The target is bacterial 6-carboxy-5,6,7,8-tetrahydropterin synthase.

Target sequence: MYTVSKTFSFCYGHRLVGDHTKCRHLHGHTAKVTISLRQEKLDEKGMVVHFAKLKETIGKWIDDEIDHTMLLSENDPIKEMLAKSGERFLLLPFSPTAENLARYIFEKTKEFGFPVEQVELWESENAKAMYSI

Starting nanobody, numbered sequentially along the chain: EVQLVESGGGLVQAGGSLRLFCAASGFTVSNYLIAWLRQAPGKRREWVAMILRSGETLYADSVKDRFTISRDNAKNTVSLQMNSLKPEDTAIYFCAANKGRTVPRNDGYQHWGQGTQVTVSS

Co-folded model of the target and the binder:
């Protein structure tokens, strides 16, 4: 089995509705996500995938949809204030935790047709969440 | 081909009512966020109301309790009922749509109608 990985950097804002810590307030992260692909056979060029293909698809999607974006649960009442202000935000059917974001990126990578094995999301230098098969 | 066509604009006296319609073709309105925005002469386009894919509605403070956005999935339309109209409601009203979970900036919607003029006389 062959495994390759690509890391992307981005930043986002969020809050965790109902949390009892400072995470209940809007705050942000500079994050890194590492996407690992696994495959039994290489293609005719000796690759699992060309890394440029990951950049052009899932990398671009991260840049377009998540990077510099406020991530909210679709039930978060602050969405009305953000809409009134004309801000851009993303409504998610789950709490925007690092764990759920890792899974979200995993599923999106799979939708692009890649043999994704694992997604690892670092919210900081010291904290990560991982979603894997 | 994706299209949005607004109708129902016109001239009305202050305190009156109008109903705007946005007819969609090439996509199903329930799969999109649909919004009304407006632009008065010499001013920036501003958000008025939106209906989320879930059916939840949100309103700008200036129109809250006076305007109602509704979605008719059978007719594939969105409407804006405008009551208690004021001269400051005078603008071109645009219907706009966005696929997916992102709520865009006011100028970042994927699809736009051509707009319909609403004029409120004093």
């Amino acid at each position: 089995m062959y495994t390759v990985s690509k890391t992307f950097s981005f930043c986002y804002g969020h809050r965790l509705v109902g949390d009892h810590t400072k995470c209940r307030h809007l705050h942000g992260h500079t994050a890194k996500v590492t996407i690992s692909l696994r495959q039994e056979k290489l293609d005719e060029k000796g690759m699992v995938v060309h890394f440029a293909k990951l950049k052009e698809t899932i990398g671009k999607w991260i840049d377009d949809e998540i990077d510099h974006t406020m991530l909210l649960s679709e039930n978060d009442p602050i969405k009305e204030m953000l809409a009134k202000s004309g801000e851009r935000f993303l409504l998610l059917p789950f709490s925007p935790t690092a764990e759920n974001l890792a899974r979200y990126i995993f599923e999106k990578t799979k939708e692009f047709g890649f043999p994704v094995e694992q997604v690892e999301l670092w919210e900081s230098e010291n904290a990560k969440a991982m979603y894997s098969i | 081909e994706v299209q949005l066509v607004e109708s129902g604009g016109g001239l009305v006296q202050a305190g009156g009512s109008l109903r705007l319609f946005c007819a969609a073709s090439g996509f199903t309105v329930s799969n999109y966020l649909i919004a009304w925005l407006r632009q008065a002469p010499g001013k920036r386009r501003e958000w008025v109301a939106m209906i989320l894919r879930s059916g939840e509605t949100l309103y700008a403070d200036s129109v809250k309790d006076r305007f109602t956005i509704s979605r008719d999935n059978a007719k594939n339309t969105v409407s804006l009922q405008m009551n208690s109209l004021k001269p400051e409601d005078t603008a071109i009203y645009f219907c706009a749509a966005n696929k997916g979970r992102t709520v865009p900036r006011n100028d970042g919607y994927q699809h736009w109608g051509q707009g319909t003029q609403v004029t409120v006389s004093s």

All structures here are predicted, and the binding outcomes are computed from them rather than measured.

## Design 1: Arg105

Relative to the starting nanobody, arginine 105 to glutamine probably binds about the same. Both side chains at this CDR3 position only graze target Gly86 and Arg88, so the positive charge seems to contribute little here. The start remains the running best.

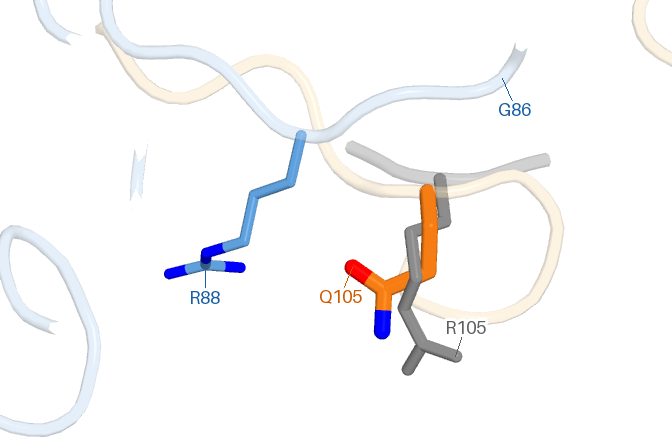
Arginine 105 to glutamine, with the old side chain gray, the new one orange, and target Gly86 and Arg88 blue. Only one of the repeated predictions is pictured each time, with dashes for its possible hydrogen bonds; some don't hold up in repeat predictions, and the text doesn't count them.

## Design 2: Arg101

For the binder carrying arginine 101 to asparagine in CDR3, predicted association is on par with the running best. Arginine makes a backbone hydrogen bond with target Leu91 and rests against Leu91 and Pro93, whereas asparagine hardly reaches the target. Binder Thr102 gains hydrogen bonds and packing with target Glu65, which may offset the loss. The edit is not kept.

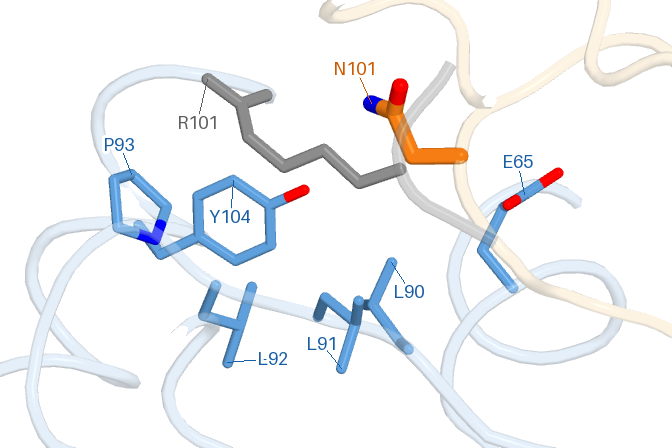
Arginine 101 to asparagine, with target Glu65, Leu90, Leu91, Pro93 and Tyr104.

## Design 3: Leu58 and Thr102

Should leucine 58 to tryptophan and threonine 102 to valine be adopted, the target is expected to be held far more weakly. In the running best, CDR2 Leu58 lies against target Glu80, while CDR3 Thr102 hydrogen-bonds to target Glu65 and leans on Arg88. The edited binder cannot be placed reliably. Valine lacks threonine's hydroxyl and tryptophan adds bulk, so either could be responsible. Both are dropped.

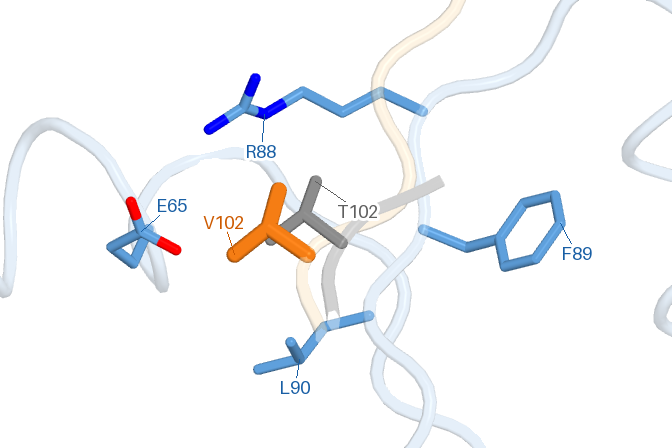
Threonine 102 to valine, with target Glu65, Arg88, Phe89 and Leu90.

## Design 4: Val103

I'd call valine 103 to lysine a predicted loser for binding, by a wide margin. Binder Val103, in CDR3, pairs its backbone with target Phe89 and sits against Phe89 and Leu91, a hydrophobic stretch of strand. With lysine, no dependable complex emerges. A long, charged side chain plausibly suits this surface poorly, and valine stays.

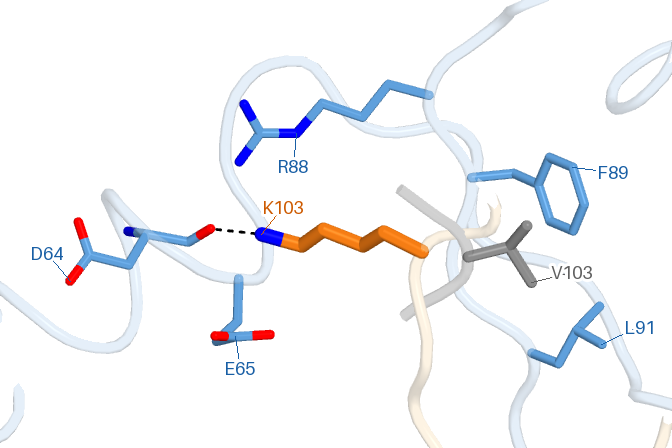
Valine 103 to lysine, with target Asp64, Glu65, Arg88, Phe89 and Leu91.

## Design 5: Val103

Valine 103 to methionine on the binder: predicted binding down against the running best. Valine's defined fit against target Phe89 and Leu91 gives way to an uncertain placement. Methionine is also nonpolar, which suggests that shape matters too: valine is short and beta-branched, and favors the extended backbone used in strand pairing. The edit is dropped.

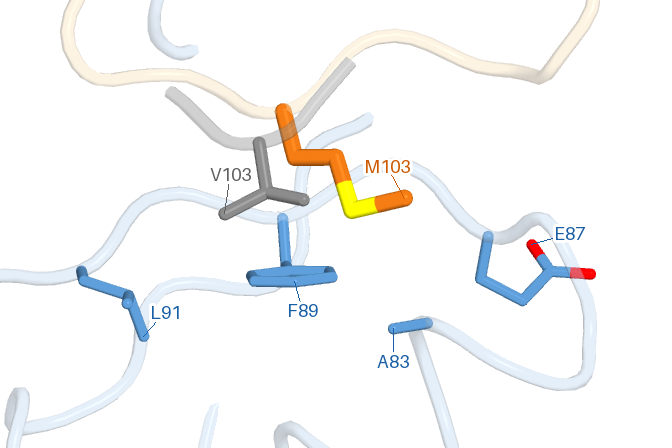
Valine 103 to methionine, with target Ala83, Glu87, Phe89 and Leu91.

## Design 6: Asn106

Relative to the running best, asparagine 106 to isoleucine is predicted to bind better. Asparagine only brushes Gly86 in a target loop, while isoleucine settles against it and forms a backbone-to-backbone hydrogen bond. Glycine has no side chain, which may let a nonpolar group approach closely.

Elsewhere in CDR3, Arg101 and Thr102 gain backbone-mediated hydrogen bonds with target Glu65. Binder Asp61 loses its packing and salt bridge with target Lys84, and binder Leu52 leaves target Lys79, apparently affordable losses. This design becomes the running best.

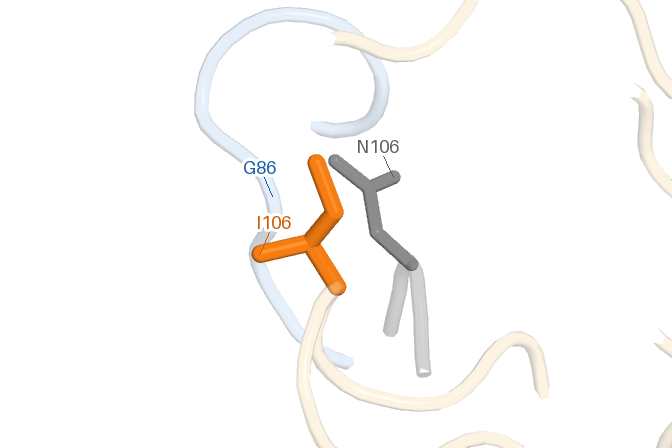
Asparagine 106 to isoleucine, with target Gly86.

## Design 7: Val103 and Ile106

For the binder carrying valine 103 to phenylalanine and isoleucine 106 to histidine, modelled association is strongly disfavored relative to the running best. The outgoing residues hold CDR3 to the backbones of target Phe89 and Gly86, and their replacements yield no trustworthy arrangement. Rings might disturb either close approach, but their effects cannot be separated. Neither is kept.

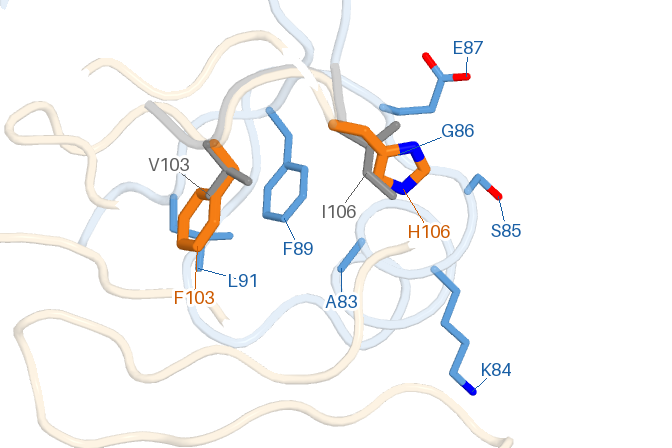
Valine 103 to phenylalanine and isoleucine 106 to histidine, with target Ala83 through Glu87, Phe89 and Leu91.

## Design 8: Gly100 and Pro104

Should glycine 100 to glutamate and proline 104 to tryptophan be adopted, the computed hold on the target will be much weaker. Binder Gly100 only skims target Glu65, as binder Pro104 does target Glu87 and Arg88. The new contacts are too uncertain to read. Glycine and proline may shape CDR3, and glutamate could repel Glu65, but neither edit can be singled out. Both are dropped.

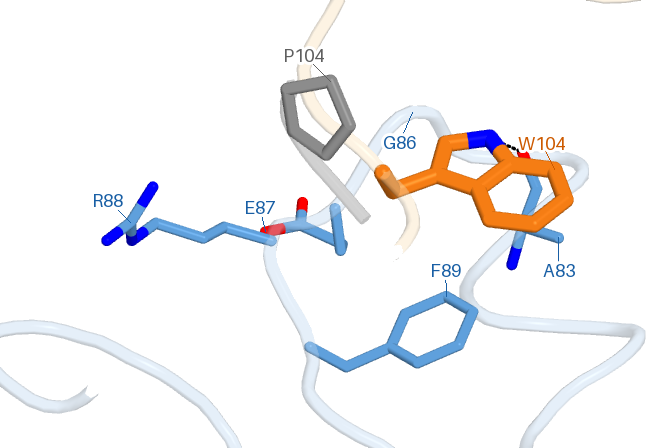
Proline 104 to tryptophan, with target Ala83 and Gly86 through Phe89.

## Design 9: Gly100

I'd call glycine 100 to alanine a loser for predicted binding. Both residues make only glancing contact with target Glu65, so the contacts do not explain the result. CDR3 may need a backbone conformation that glycine adopts more easily. Gly100 stays.

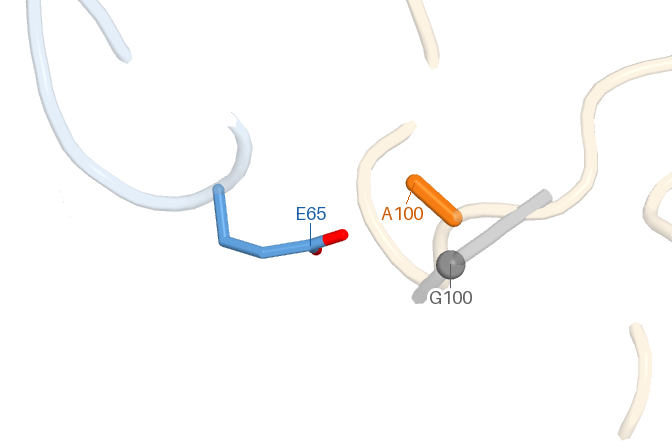
Glycine 100 to alanine, with target Glu65.

## Design 10: Gly108

Glycine 108 to glutamate on the binder: computed binding up against the running best. Neither residue at this CDR3 position touches the target consistently, but binder Arg105 gains a salt bridge with target Glu87. The benefit may therefore be indirect, through the loop's shape or charge. Glu108 joins Ile106 in the running best.

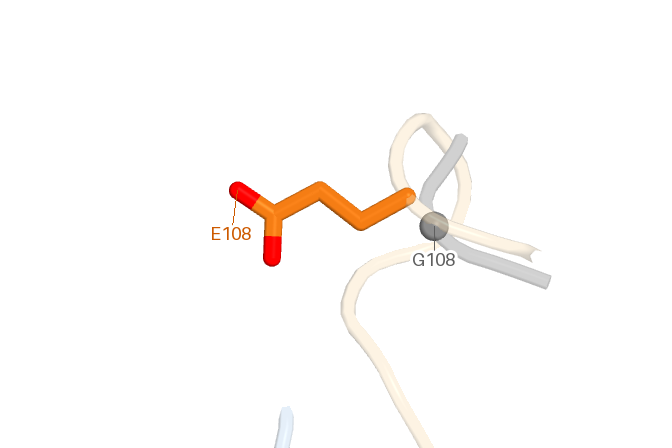
Glycine 108 to glutamate, with no target residue close enough to be drawn.

## Design 11: Thr102 and Val103

Relative to the running best, threonine 102 to arginine with valine 103 to tyrosine is predicted to bind far worse. Binder Thr102 hydrogen-bonds to both the side chain and backbone of target Glu65 and lies against Arg88, while binder Val103 pairs with target Phe89. The edited binder finds no convincing position. Arginine could be repelled by Arg88, and tyrosine could crowd the strand. Neither is carried forward.

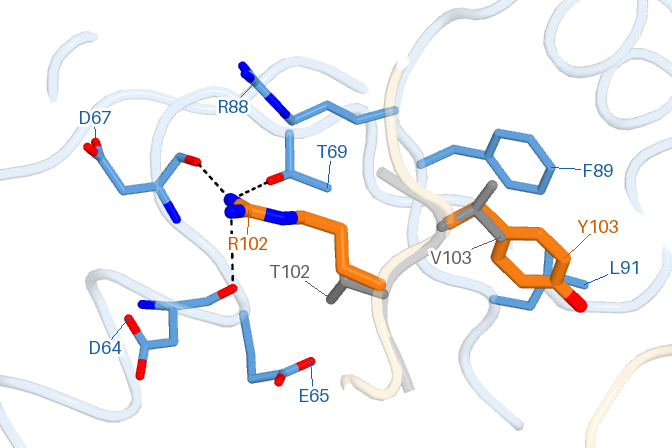
Threonine 102 to arginine and valine 103 to tyrosine, with target Glu65, Arg88, Phe89 and Leu91.

## Design 12: Glu56 and Arg101

For the binder carrying glutamate 56 to isoleucine and arginine 101 to tyrosine, predicted association is favored over the running best. In CDR2, Glu56 forms a salt bridge with target Lys79 but also sits near the like charge of target Glu74. Isoleucine gives up the bridge and nestles against target Glu74 and Leu91, plausibly relieving repulsion while covering nonpolar surface.

In CDR3, Tyr101 retains the backbone hydrogen bond to target Glu65 but loses arginine's bonds to the target's Leu91 backbone and Tyr104. Binder Thr102 gains contact with target Leu90. The credit belongs to the pair, since neither edit is tested alone, and both enter the running best.

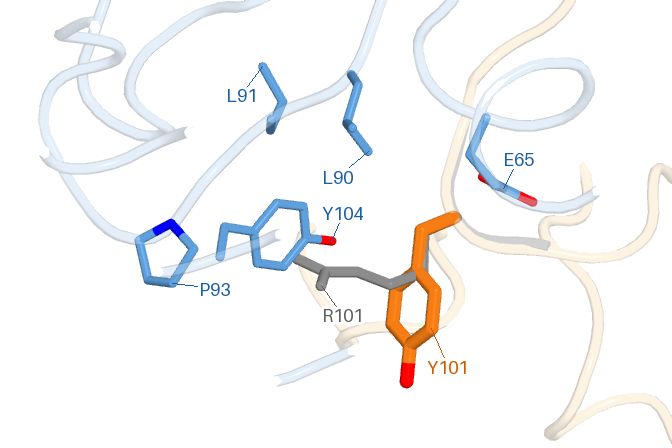
Arginine 101 to tyrosine, with target Glu65, Leu90, Leu91, Pro93 and Tyr104.

## Design 13: Gly100

Should glycine 100 to alanine be adopted in this newer background, the target is expected to be held more weakly. Contact with target Glu65 stays marginal, and binder Arg105 even gains packing against target Arg88, so the contacts again offer no explanation. The repeat is consistent with a conformational role for glycine, which stays.

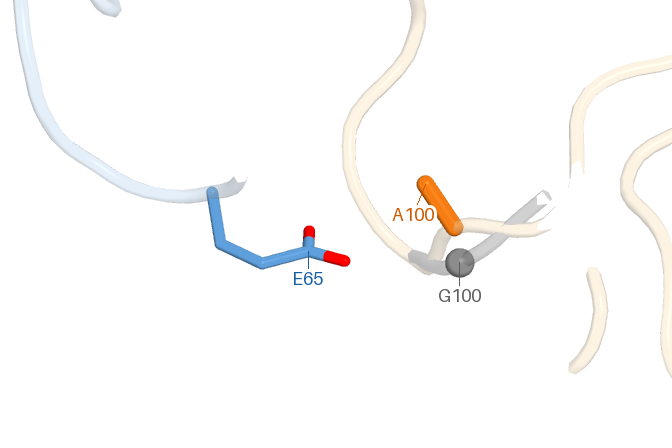
Glycine 100 to alanine, shown beside target Glu65.

## Design 14: Val103

I'd call valine 103 to tyrosine, now on its own, a heavy loser for modelled binding. Valine's backbone bond and packing with target Phe89 give way to a complex too uncertain to interpret. Tyrosine thus does harm even with binder Thr102 intact. Every replacement tried here is larger than valine, which suggests limited room. The edit is dropped.

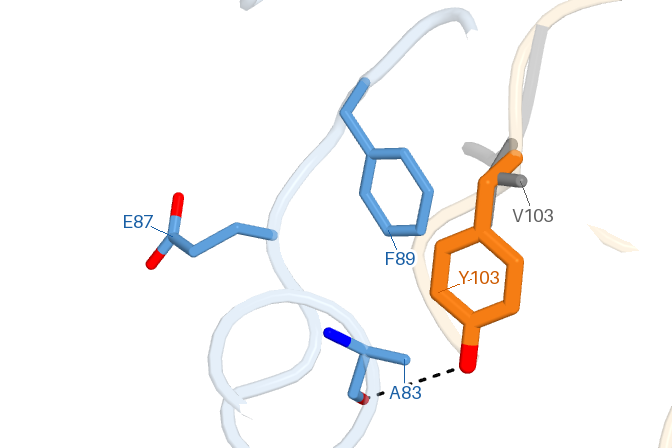
Valine 103 to tyrosine, with target Ala83, Glu87 and Phe89.

## Design 15: Pro104

Proline 104 to lysine on the binder: predicted binding down against the running best. Proline lightly touches target Gly86, Glu87 and Arg88, whereas lysine forms a salt bridge with target Glu65. Binder Glu108 also gains a bridge to target Arg88, and binder Arg105 a hydrogen bond to the Gly86 backbone.

However, binder Thr102 loses its packing against target Arg88 and Leu90, and binder Ile106 loses its backbone bond with Gly86. Proline's rigidity may support a close fit that is worth more than the new charge pairs. Pro104 stays.

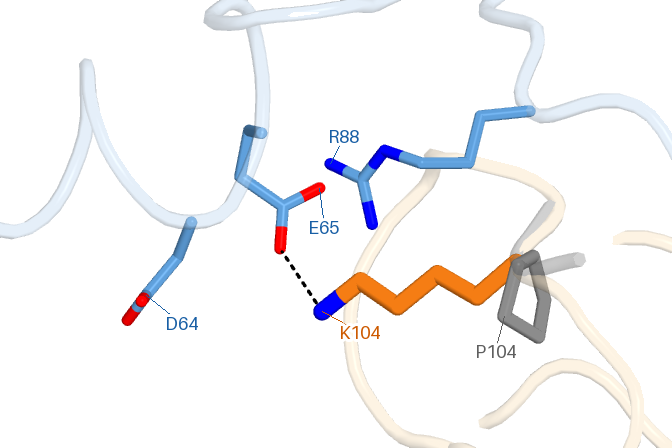
Proline 104 to lysine, with target Asp64, Glu65 and Arg88.

## The overall best

Design 12 is the overall best: EVQLVESGGGLVQAGGSLRLFCAASGFTVSNYLIAWLRQAPGKRREWVAMILRSGITLYADSVKDRFTISRDNAKNTVSLQMNSLKPEDTAIYFCAANKGYTVPRIDEYQHWGQGTQVTVSS

It carries glutamate 56 to isoleucine, arginine 101 to tyrosine, asparagine 106 to isoleucine and glycine 108 to glutamate. It is predicted to bind far better than the start, with a confidently modelled interface.

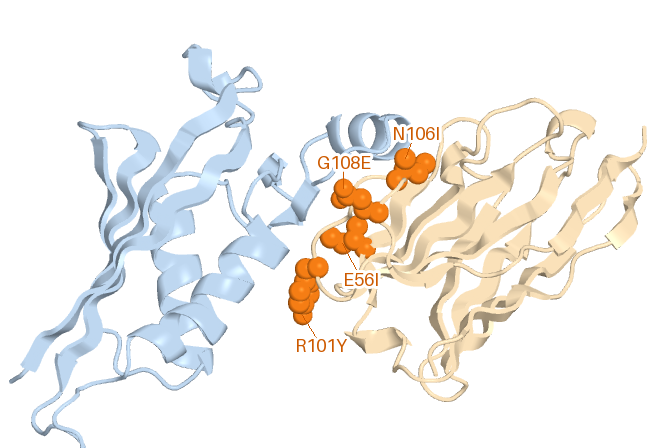
The final complex, with the target pale blue, the binder pale orange and the side chains that differ from the start as orange spheres.

## What this target wants

The predictions favor a CDR3 that lies backbone to backbone against target Gly86 and Phe89, with branched, nonpolar Ile106 at the first and compact Val103 at the second. They also favor small, hydroxyl-bearing Thr102, which bonds to target Glu65 and fits against Arg88 and Leu90. Binder Tyr101 reaches Glu65 through its backbone, and no clear side-chain requirement emerges there. Binder Gly100, Pro104 and Glu108 appear to help indirectly.

Hydrophobic binder residues complete the modelled interface: Leu52 on target Leu91, Ile56 on Glu74 and Leu91, Leu58 on Lys79, Glu80 and Phe89, and framework Trp47 on Ala83 and Lys84. Ile56 is supported only together with Tyr101, and Trp47 and Leu52 are never varied.

The predictions argue against enlarging Val103, replacing Gly100 or Pro104, and possibly placing an acid beside target Glu74. Above all, they disfavor trading CDR3's close packing and backbone hydrogen bonds for extra salt bridges.